Q: What are the target and the starting design?

A: The target is a Burkholderiaceae thioesterase: MSREPYSKTIVTRWADIDCNQHMRNSAYSDWATYVRSEWLNEAGFDVRTMVAANLAPVLFEERTRFLKEILLGEHVAIDLQLAGVNHDGSRFHMRQTFRRGDTPCAIYEIKGAWFDIALRRIVAPPPGLLEASDKLERTDDFAHLVSSRE

The starting minibinder is: GSRVITVEQLKEILEDEDYPFATDDDKDHFVKALREYLERVPKIEGILYDDGSVTLLFTDKEGYRTQVTLSAALRPWWG

Backbone model:
């Protein structure tokens, strides 16, 4: 199976900018979420479809490392890579780098799991979603996640 | 909303057996991650609390500002 890069380019708007004329901290999460949601949409798992199936990706941790400021009107490429996944794909670690050209400006990471809302437990993702996840590029430091609940 | 809390208040959250975690997995990750950050980051520069989520602000070992948010409640990534 070949892995493919995934990326979207955004242009910053007034709503993304704080009073210091830099991208506000919550805008990183908002744009990163947009990119992940578009990835799911393209894989056939839009939000409405997932909610109807009682399936949601839930987050335990978000981490943002701020490298360089991002300004109003800048074109920013935001990618999506796997940094880790457990044995059945139910738990994930994803990394999304914000780039202005070749320059990394922020590194945003999430740790989470696929969750059945009705059963209120972590579940393996459906096969189509697992396939989509398997096609994502992996980070150079990719590691299989170890859980006490293996 | 969001409010600034102290390290002592954060430790109270860690010790609160009745803290409302959505699942055991949320609790395991929250407690383990929070303890690790408290032990490994030389100085937590800020702690924000917002309805079951804790945000840590610090400078990483390479000198970059870093923000980490840990959630005790079920939170789909789309909000």
């Amino acid at each position: 199976m070949s892995r493919e890069p995934y990326s979207k380019t955004i242009v910053t708007r007034w709503a993304d900018i704080d009073c210091n004329q830099h991208m506000r901290n919550s805008a990183y999460s908002d744009w990163a979420t947009y990119v992940r949601s578009e990835w799911l949409n393209e894989a056939g798992f839009d939000v409405r479809t997932m909610v109807a199936a009682n399936l949601a990706p839930v987050l335990f941790e978000e981490r943002t490392r701020f490298l360089k400021e991002i300004l109003l009107g800048e074109h920013v490429a935001i990618d999506l890579q796997l940094a880790g996944v457990n044995h059945d794909g139910s738990r994930f670690h994803m990394r999304q780098t914000f780039r202005r050209g070749d320059t990394p400006c922020a590194i945003y990471e999430i740790k989470g799991a696929w969750f059945d809302i009705a059963l209120r437990r972590i579940v393996a993702p459906p096969p189509g979603l697992l396939e989509a996840s398997d096609k994502l590029e992996r980070t150079d430091d990719f590691a299989h996640l170890v859980s006490s609940r293996e | 909303g969001s409010r600034v809390i102290t390290v002592e208040q954060l430790k109270e959250i860690l010790e609160d057996e009745d803290y409302p975690f959505a699942t055991d997995d949320d609790k395991d990750h929250f407690v383990k991650a929070l303890r690790e950050y408290l032990e490994r980051v030389p100085k937590i520069e800020g702690i924000l609390y917002d309805d079951g989520s804790v945000t840590l602000l610090f400078t990483d070992k390479e000198g970059y500002r870093t923000q980490v948010t840990l959630s005790a409640a079920l939170r789909p990534w789309w909000g």

All structures and binding changes here are predicted, not measured. The binder's strand from R65 to S71 pairs with the target's strand from F60 to F66. Binder W77 and W78 sit among mostly hydrophobic side chains, and its second helix lies over target F60 and E61.

Q: In the first trial, does predicted binding survive D60F+E62D+L74E?

A: No, it weakens greatly, and no reliable binding pose emerges. Binder D60 and E62 originally form salt bridges with target R65, while L74 rests on target V58 and F115. Losing a bridge or putting charge against that greasy patch could each be costly.

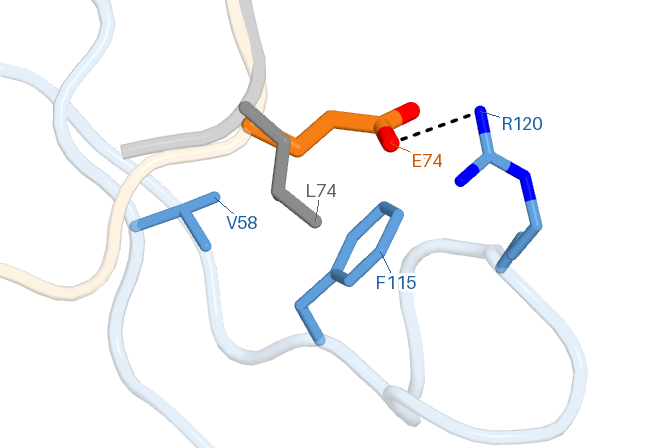
L74E near target V58, F115 and R120, with the old side chain gray, the new orange and target residues blue. Throughout, dashed lines are the polar contacts of just the one model drawn; the text counts only contacts that most of the models share.

Q: With D24Y+E62Y+Q67R, would the modelled grip be firmer?

A: No, about the same. Binder position 24 makes no lasting contact either way. Y62 gives up the bridge to target R65, and R67 touches target N25 instead of hydrogen bonding to it, while staying paired with target T64.

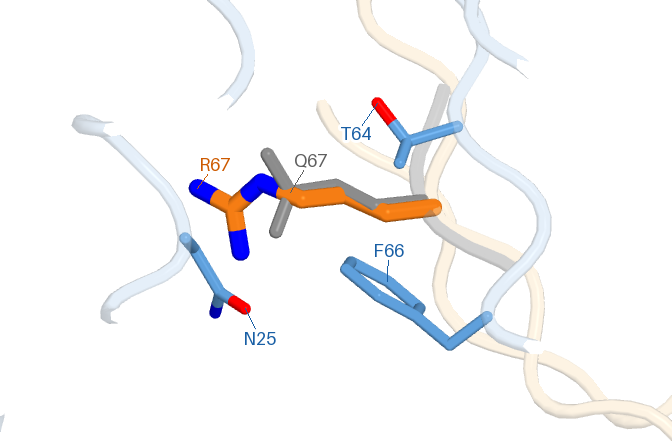
Q67R with target N25, T64 and F66.

Q: Is H29Y predicted to bind better or worse than the working design?

A: Neither. Like histidine, tyrosine lies on target F60 and hydrogen bonds to target E61, so it does much the same job.

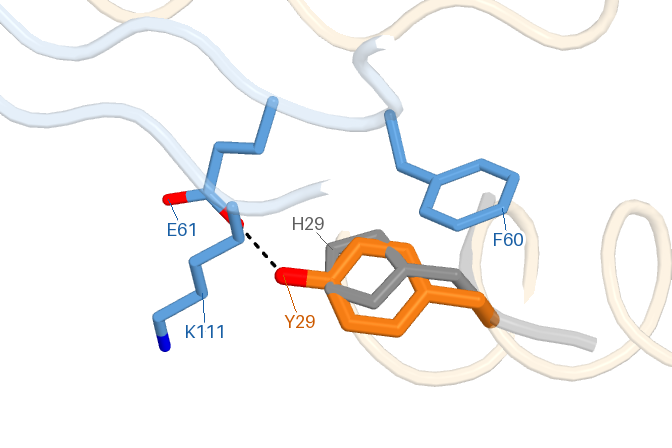
H29Y with target F60, E61 and K111.

Q: Does A22Q+R65L+V68H make a weaker binder in the predictions?

A: Yes, far weaker. Binder position 22 loses its backbone hydrogen bond to target R120, while L65 stays paired with target F66. H68 hydrogen bonds to target E61 where valine simply nestled, and binder Y37 loses its own bond to that glutamate. No single swap can be blamed.

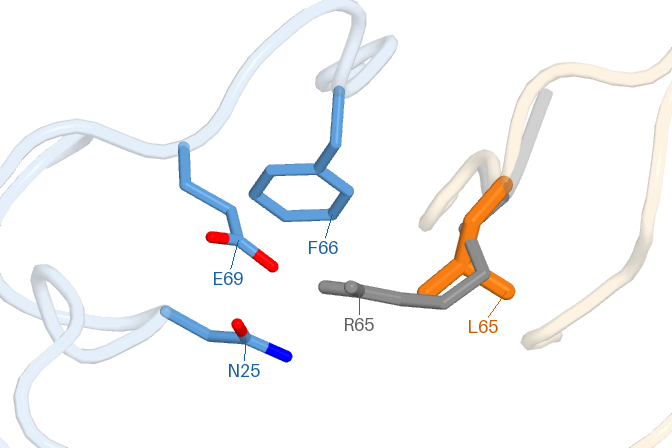
R65L with target N25, F66 and E69.

Q: Does computed binding hold up under Y37E+W77Q+W78Y?

A: No, it weakens. Binder E37 trades a hydrogen bond to target E61 for a bridge to target R63, and Y78 keeps the old tryptophan's neighbors. Q77 abandons target L40, F92, M94 and I110, probably the main cost, since glutamine is too small and polar to fill that pocket.

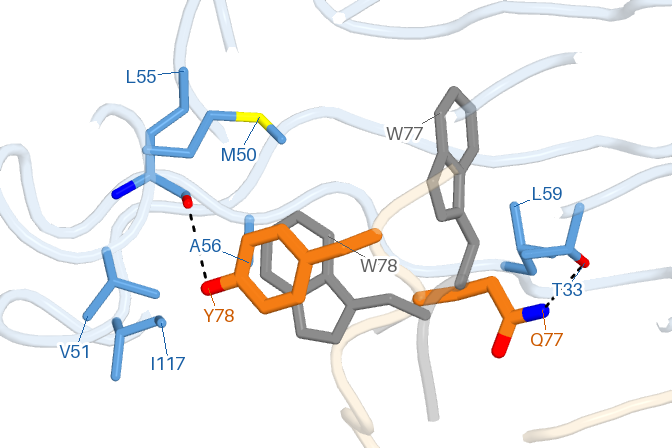
W77Q+W78Y with target residues including M50, A56 and L59.

Q: Would D26N+H29W+E62D be expected to hold more firmly?

A: No, about as firmly. Binder N26 and W29 still touch target F60, and D62 still bridges to target R65. The hydrogen bond from position 29 to target E61 goes, as does binder D25's bridge to target R91, without a net penalty.

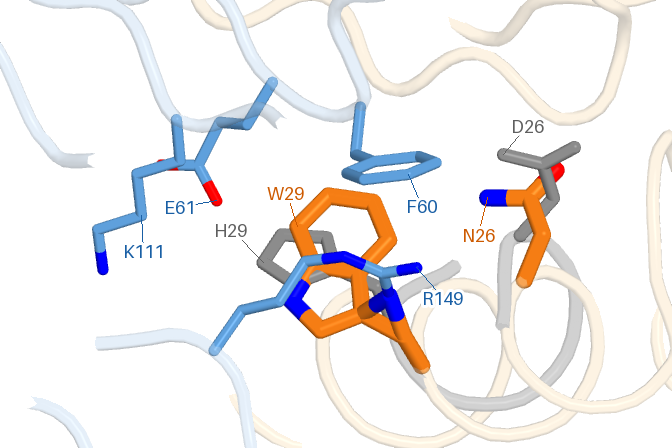
D26N+H29W with target F60, E61, K111 and R149.

Q: How does H29Y+Y64D+A73P compare in predicted binding?

A: It is better, and becomes the working design. Binder Y29 now also reaches target K111. D64 replaces a ring lying against target R65 with a complementary charge, forming a salt bridge. P73, like the alanine, makes no steady contact. Since H29Y alone changes little, the new bridge is a plausible cause, but proline or the combination could matter.

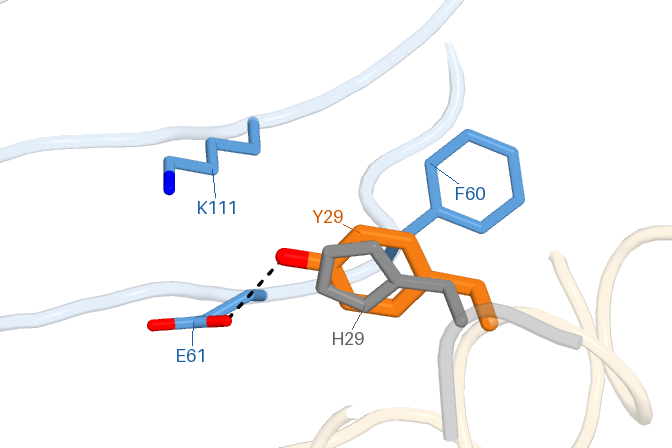
H29Y with target F60, E61 and K111.

Q: Does adding D26T weaken the modelled binding?

A: No, it strengthens it, and the swap is carried forward. Both side chains only graze target F60, so the local contacts don't explain the gain. Elsewhere, binder A22 and R75 gain backbone bonds to target R120 and L59, and binder L74 shifts toward R120, suggesting the binder settles differently.

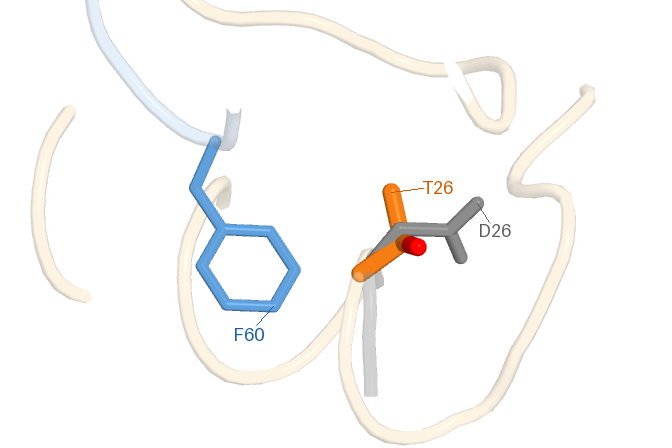
D26T beside target F60.

Q: Does V68Q leave predicted binding intact?

A: No, it weakens. Glutamine keeps valine's contacts with target E61 and R63 and adds hydrogen bonds to both, while binder Y37 loses some contact with E61. Valine may suit the strand better, and polar groups pay a price for shedding water.

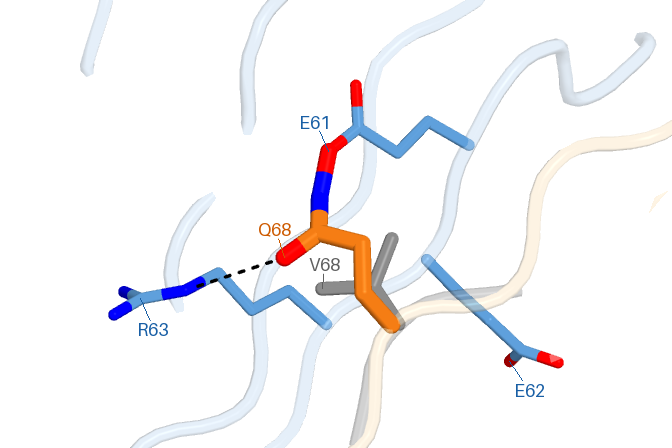
V68Q with target E61, E62 and R63.

Q: Would Y37W+Q67R+L74I tighten the computed hold?

A: No, it stays about level. Binder W37 keeps a hydrogen bond to target E61, and R67 again loses the one to target N25. I74 preserves hydrophobic contact with target F115 and adds target V58.

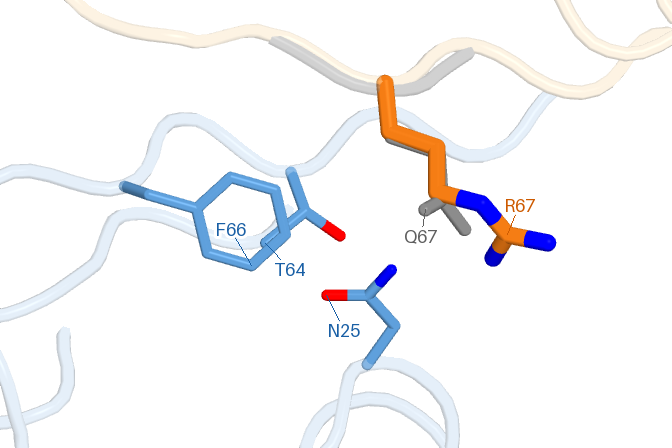
Q67R with target N25, T64 and F66.

Q: Should L70I bind better or worse, by prediction?

A: About the same. Leucine rests on target E61, whereas isoleucine only brushes target F60, so that contact seems dispensable.

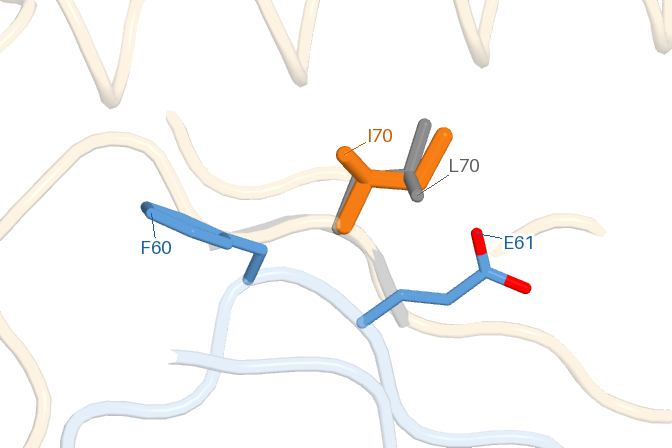
L70I with target F60 and E61.

Q: Is A22E+Y37W+L70M a weaker binder in the model?

A: No, it is equivalent. Binder E22 exchanges a backbone bond to target R120 for a salt bridge, W37 retains the bond to target E61, and M70 loosens contact there. Binder Y29 moves its hydrogen bond from target E61 to R91.

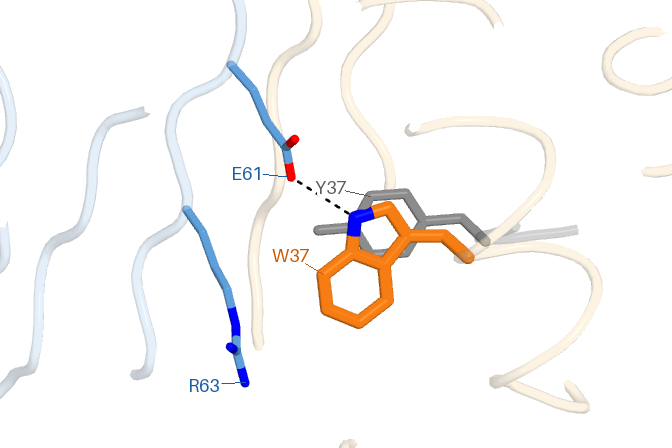
Y37W with target E61 and R63.

Q: Does predicted binding withstand L70I+L74S+P76S?

A: No, it drops sharply. Binder I70 still touches target E61, but S74 leaves target F115 and R120, and S76 leaves target A56. With L70I tolerated alone, suspicion falls on the serines, which offer less hydrophobic surface and lack proline's rigidity.

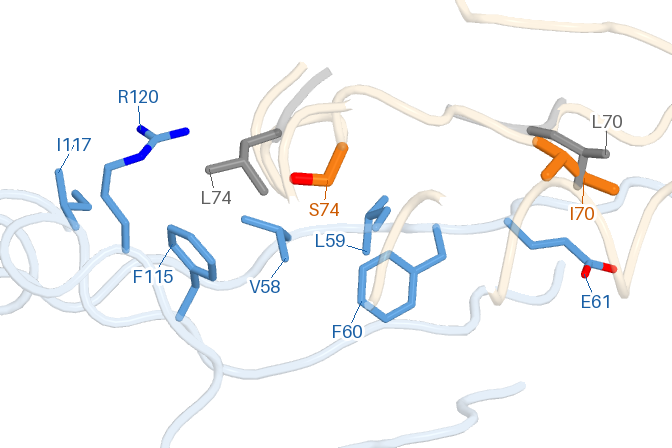
L70I+L74S with target residues including V58, F60, E61 and F115.

Q: Would D24E+A33L+L70V give a firmer modelled hold?

A: No, a looser one. Binder position 24 loses a faint contact with target R149. L33 presses on target E61, which alanine only skims, while V70 and binder Y37 lose packing there. The larger leucine may crowd this spot, though nothing isolates it.

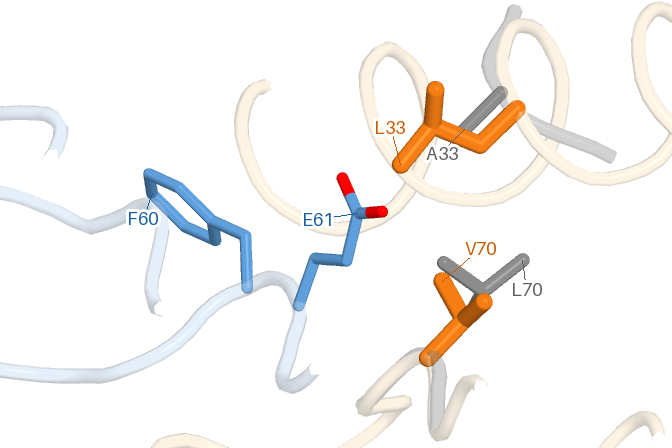
A33L+L70V with target F60 and E61.

Q: Is D60N+E62P+R75K expected to bind better or worse?

A: Neither. Binder N60 loses the bridge to target R65, and P62 drops an already faint contact with it; binder D64 may compensate. K75 keeps arginine's positive charge, its bridge to target E62 and its backbone bond to target L59.

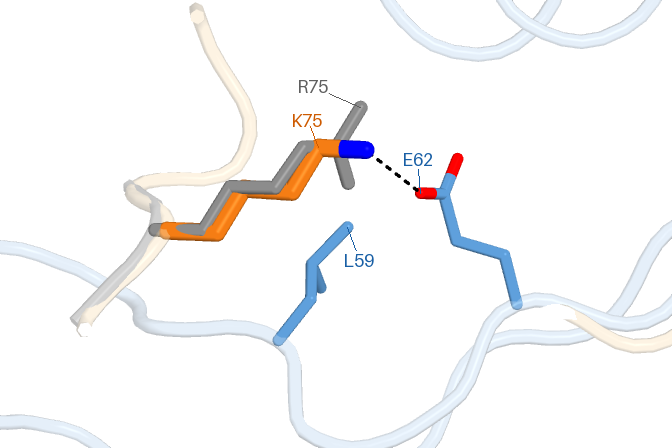
R75K with target L59 and E62.

Q: Does T26Y+D60Q+S71L weaken the predicted binding?

A: Yes, severely, leaving no trustworthy pose to inspect. Binder T26 and S71 are small residues beside target F60, and serine hydrogen bonds to the backbone of target L59, so bulky replacements may not fit. Q60 removes a charge facing target R65, a loss tolerated in the previous trial.

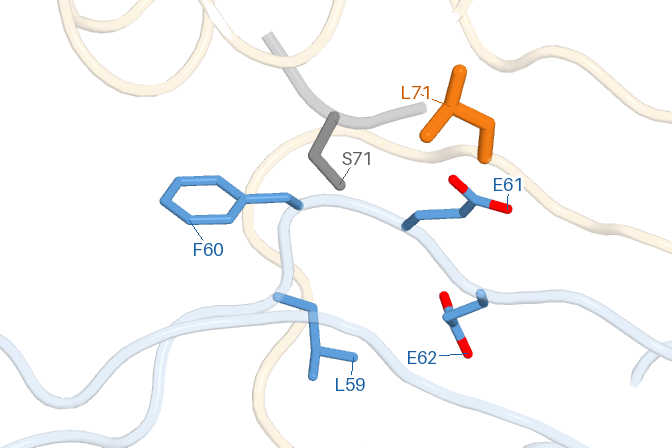
S71L laid onto the earlier design's pose, with target L59, F60, E61 and E62.

Q: Does computed binding survive T66R+S71A+W78I?

A: No, it falls steeply. Binder T66 rests on target R63, whereas R66 puts positive charge beside target R65. A71 stays paired with target F60 but loses the bond to target L59. I78 keeps only target M50, leaving V47, A56 and P57. Any of these could contribute.

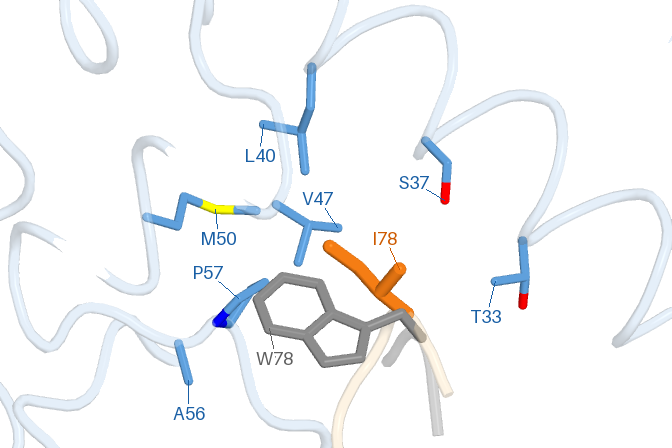
W78I with target residues including V47, M50, A56 and P57.

Q: Which design comes out best overall?

A: The one carrying D26T+H29Y+Y64D+A73P, predicted to bind far better than the start, with a confidently modelled interface: GSRVITVEQLKEILEDEDYPFATDDTKDYFVKALREYLERVPKIEGILYDDGSVTLLFTDKEGDRTQVTLSAPLRPWWG

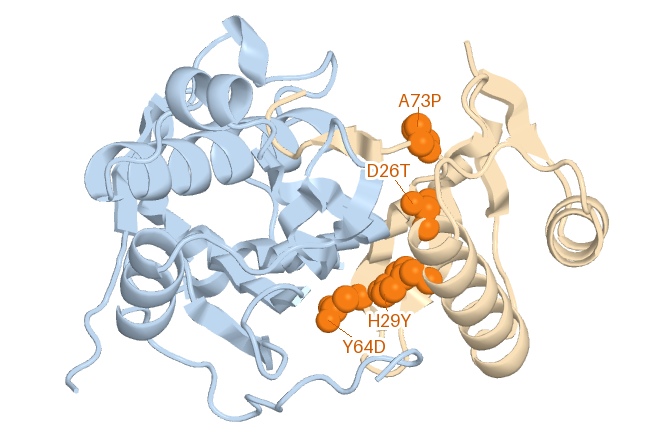
The final complex, with the target pale blue, the binder pale orange and side chains differing from the start as orange spheres.

Q: What does this target want from a binder?

A: The predictions favor a strand paired along target F60 to F66, with valine at binder 68 and serine at 71. They favor large aromatics at binder 77 and 78, filling the target's hydrophobic pocket around L40, M50, P57 and F92, with leucine or isoleucine at 74 against target F115 and proline at 76. Near target F60 and E61, the best design has threonine at binder 26 and tyrosines at 29 and 37. Acidic residues at binder 60 and 64 complement target R65, while binder 62, 67 and 70 tolerate some variety.

The predictions argue against glutamine at binder 68, despite its extra hydrogen bonds. Less certainly, because those swaps come in groups, they disfavor polar residues at 74, 76 and 77, a smaller side chain at 78, bulk at 26, 33 or 71, and positive charge at 66.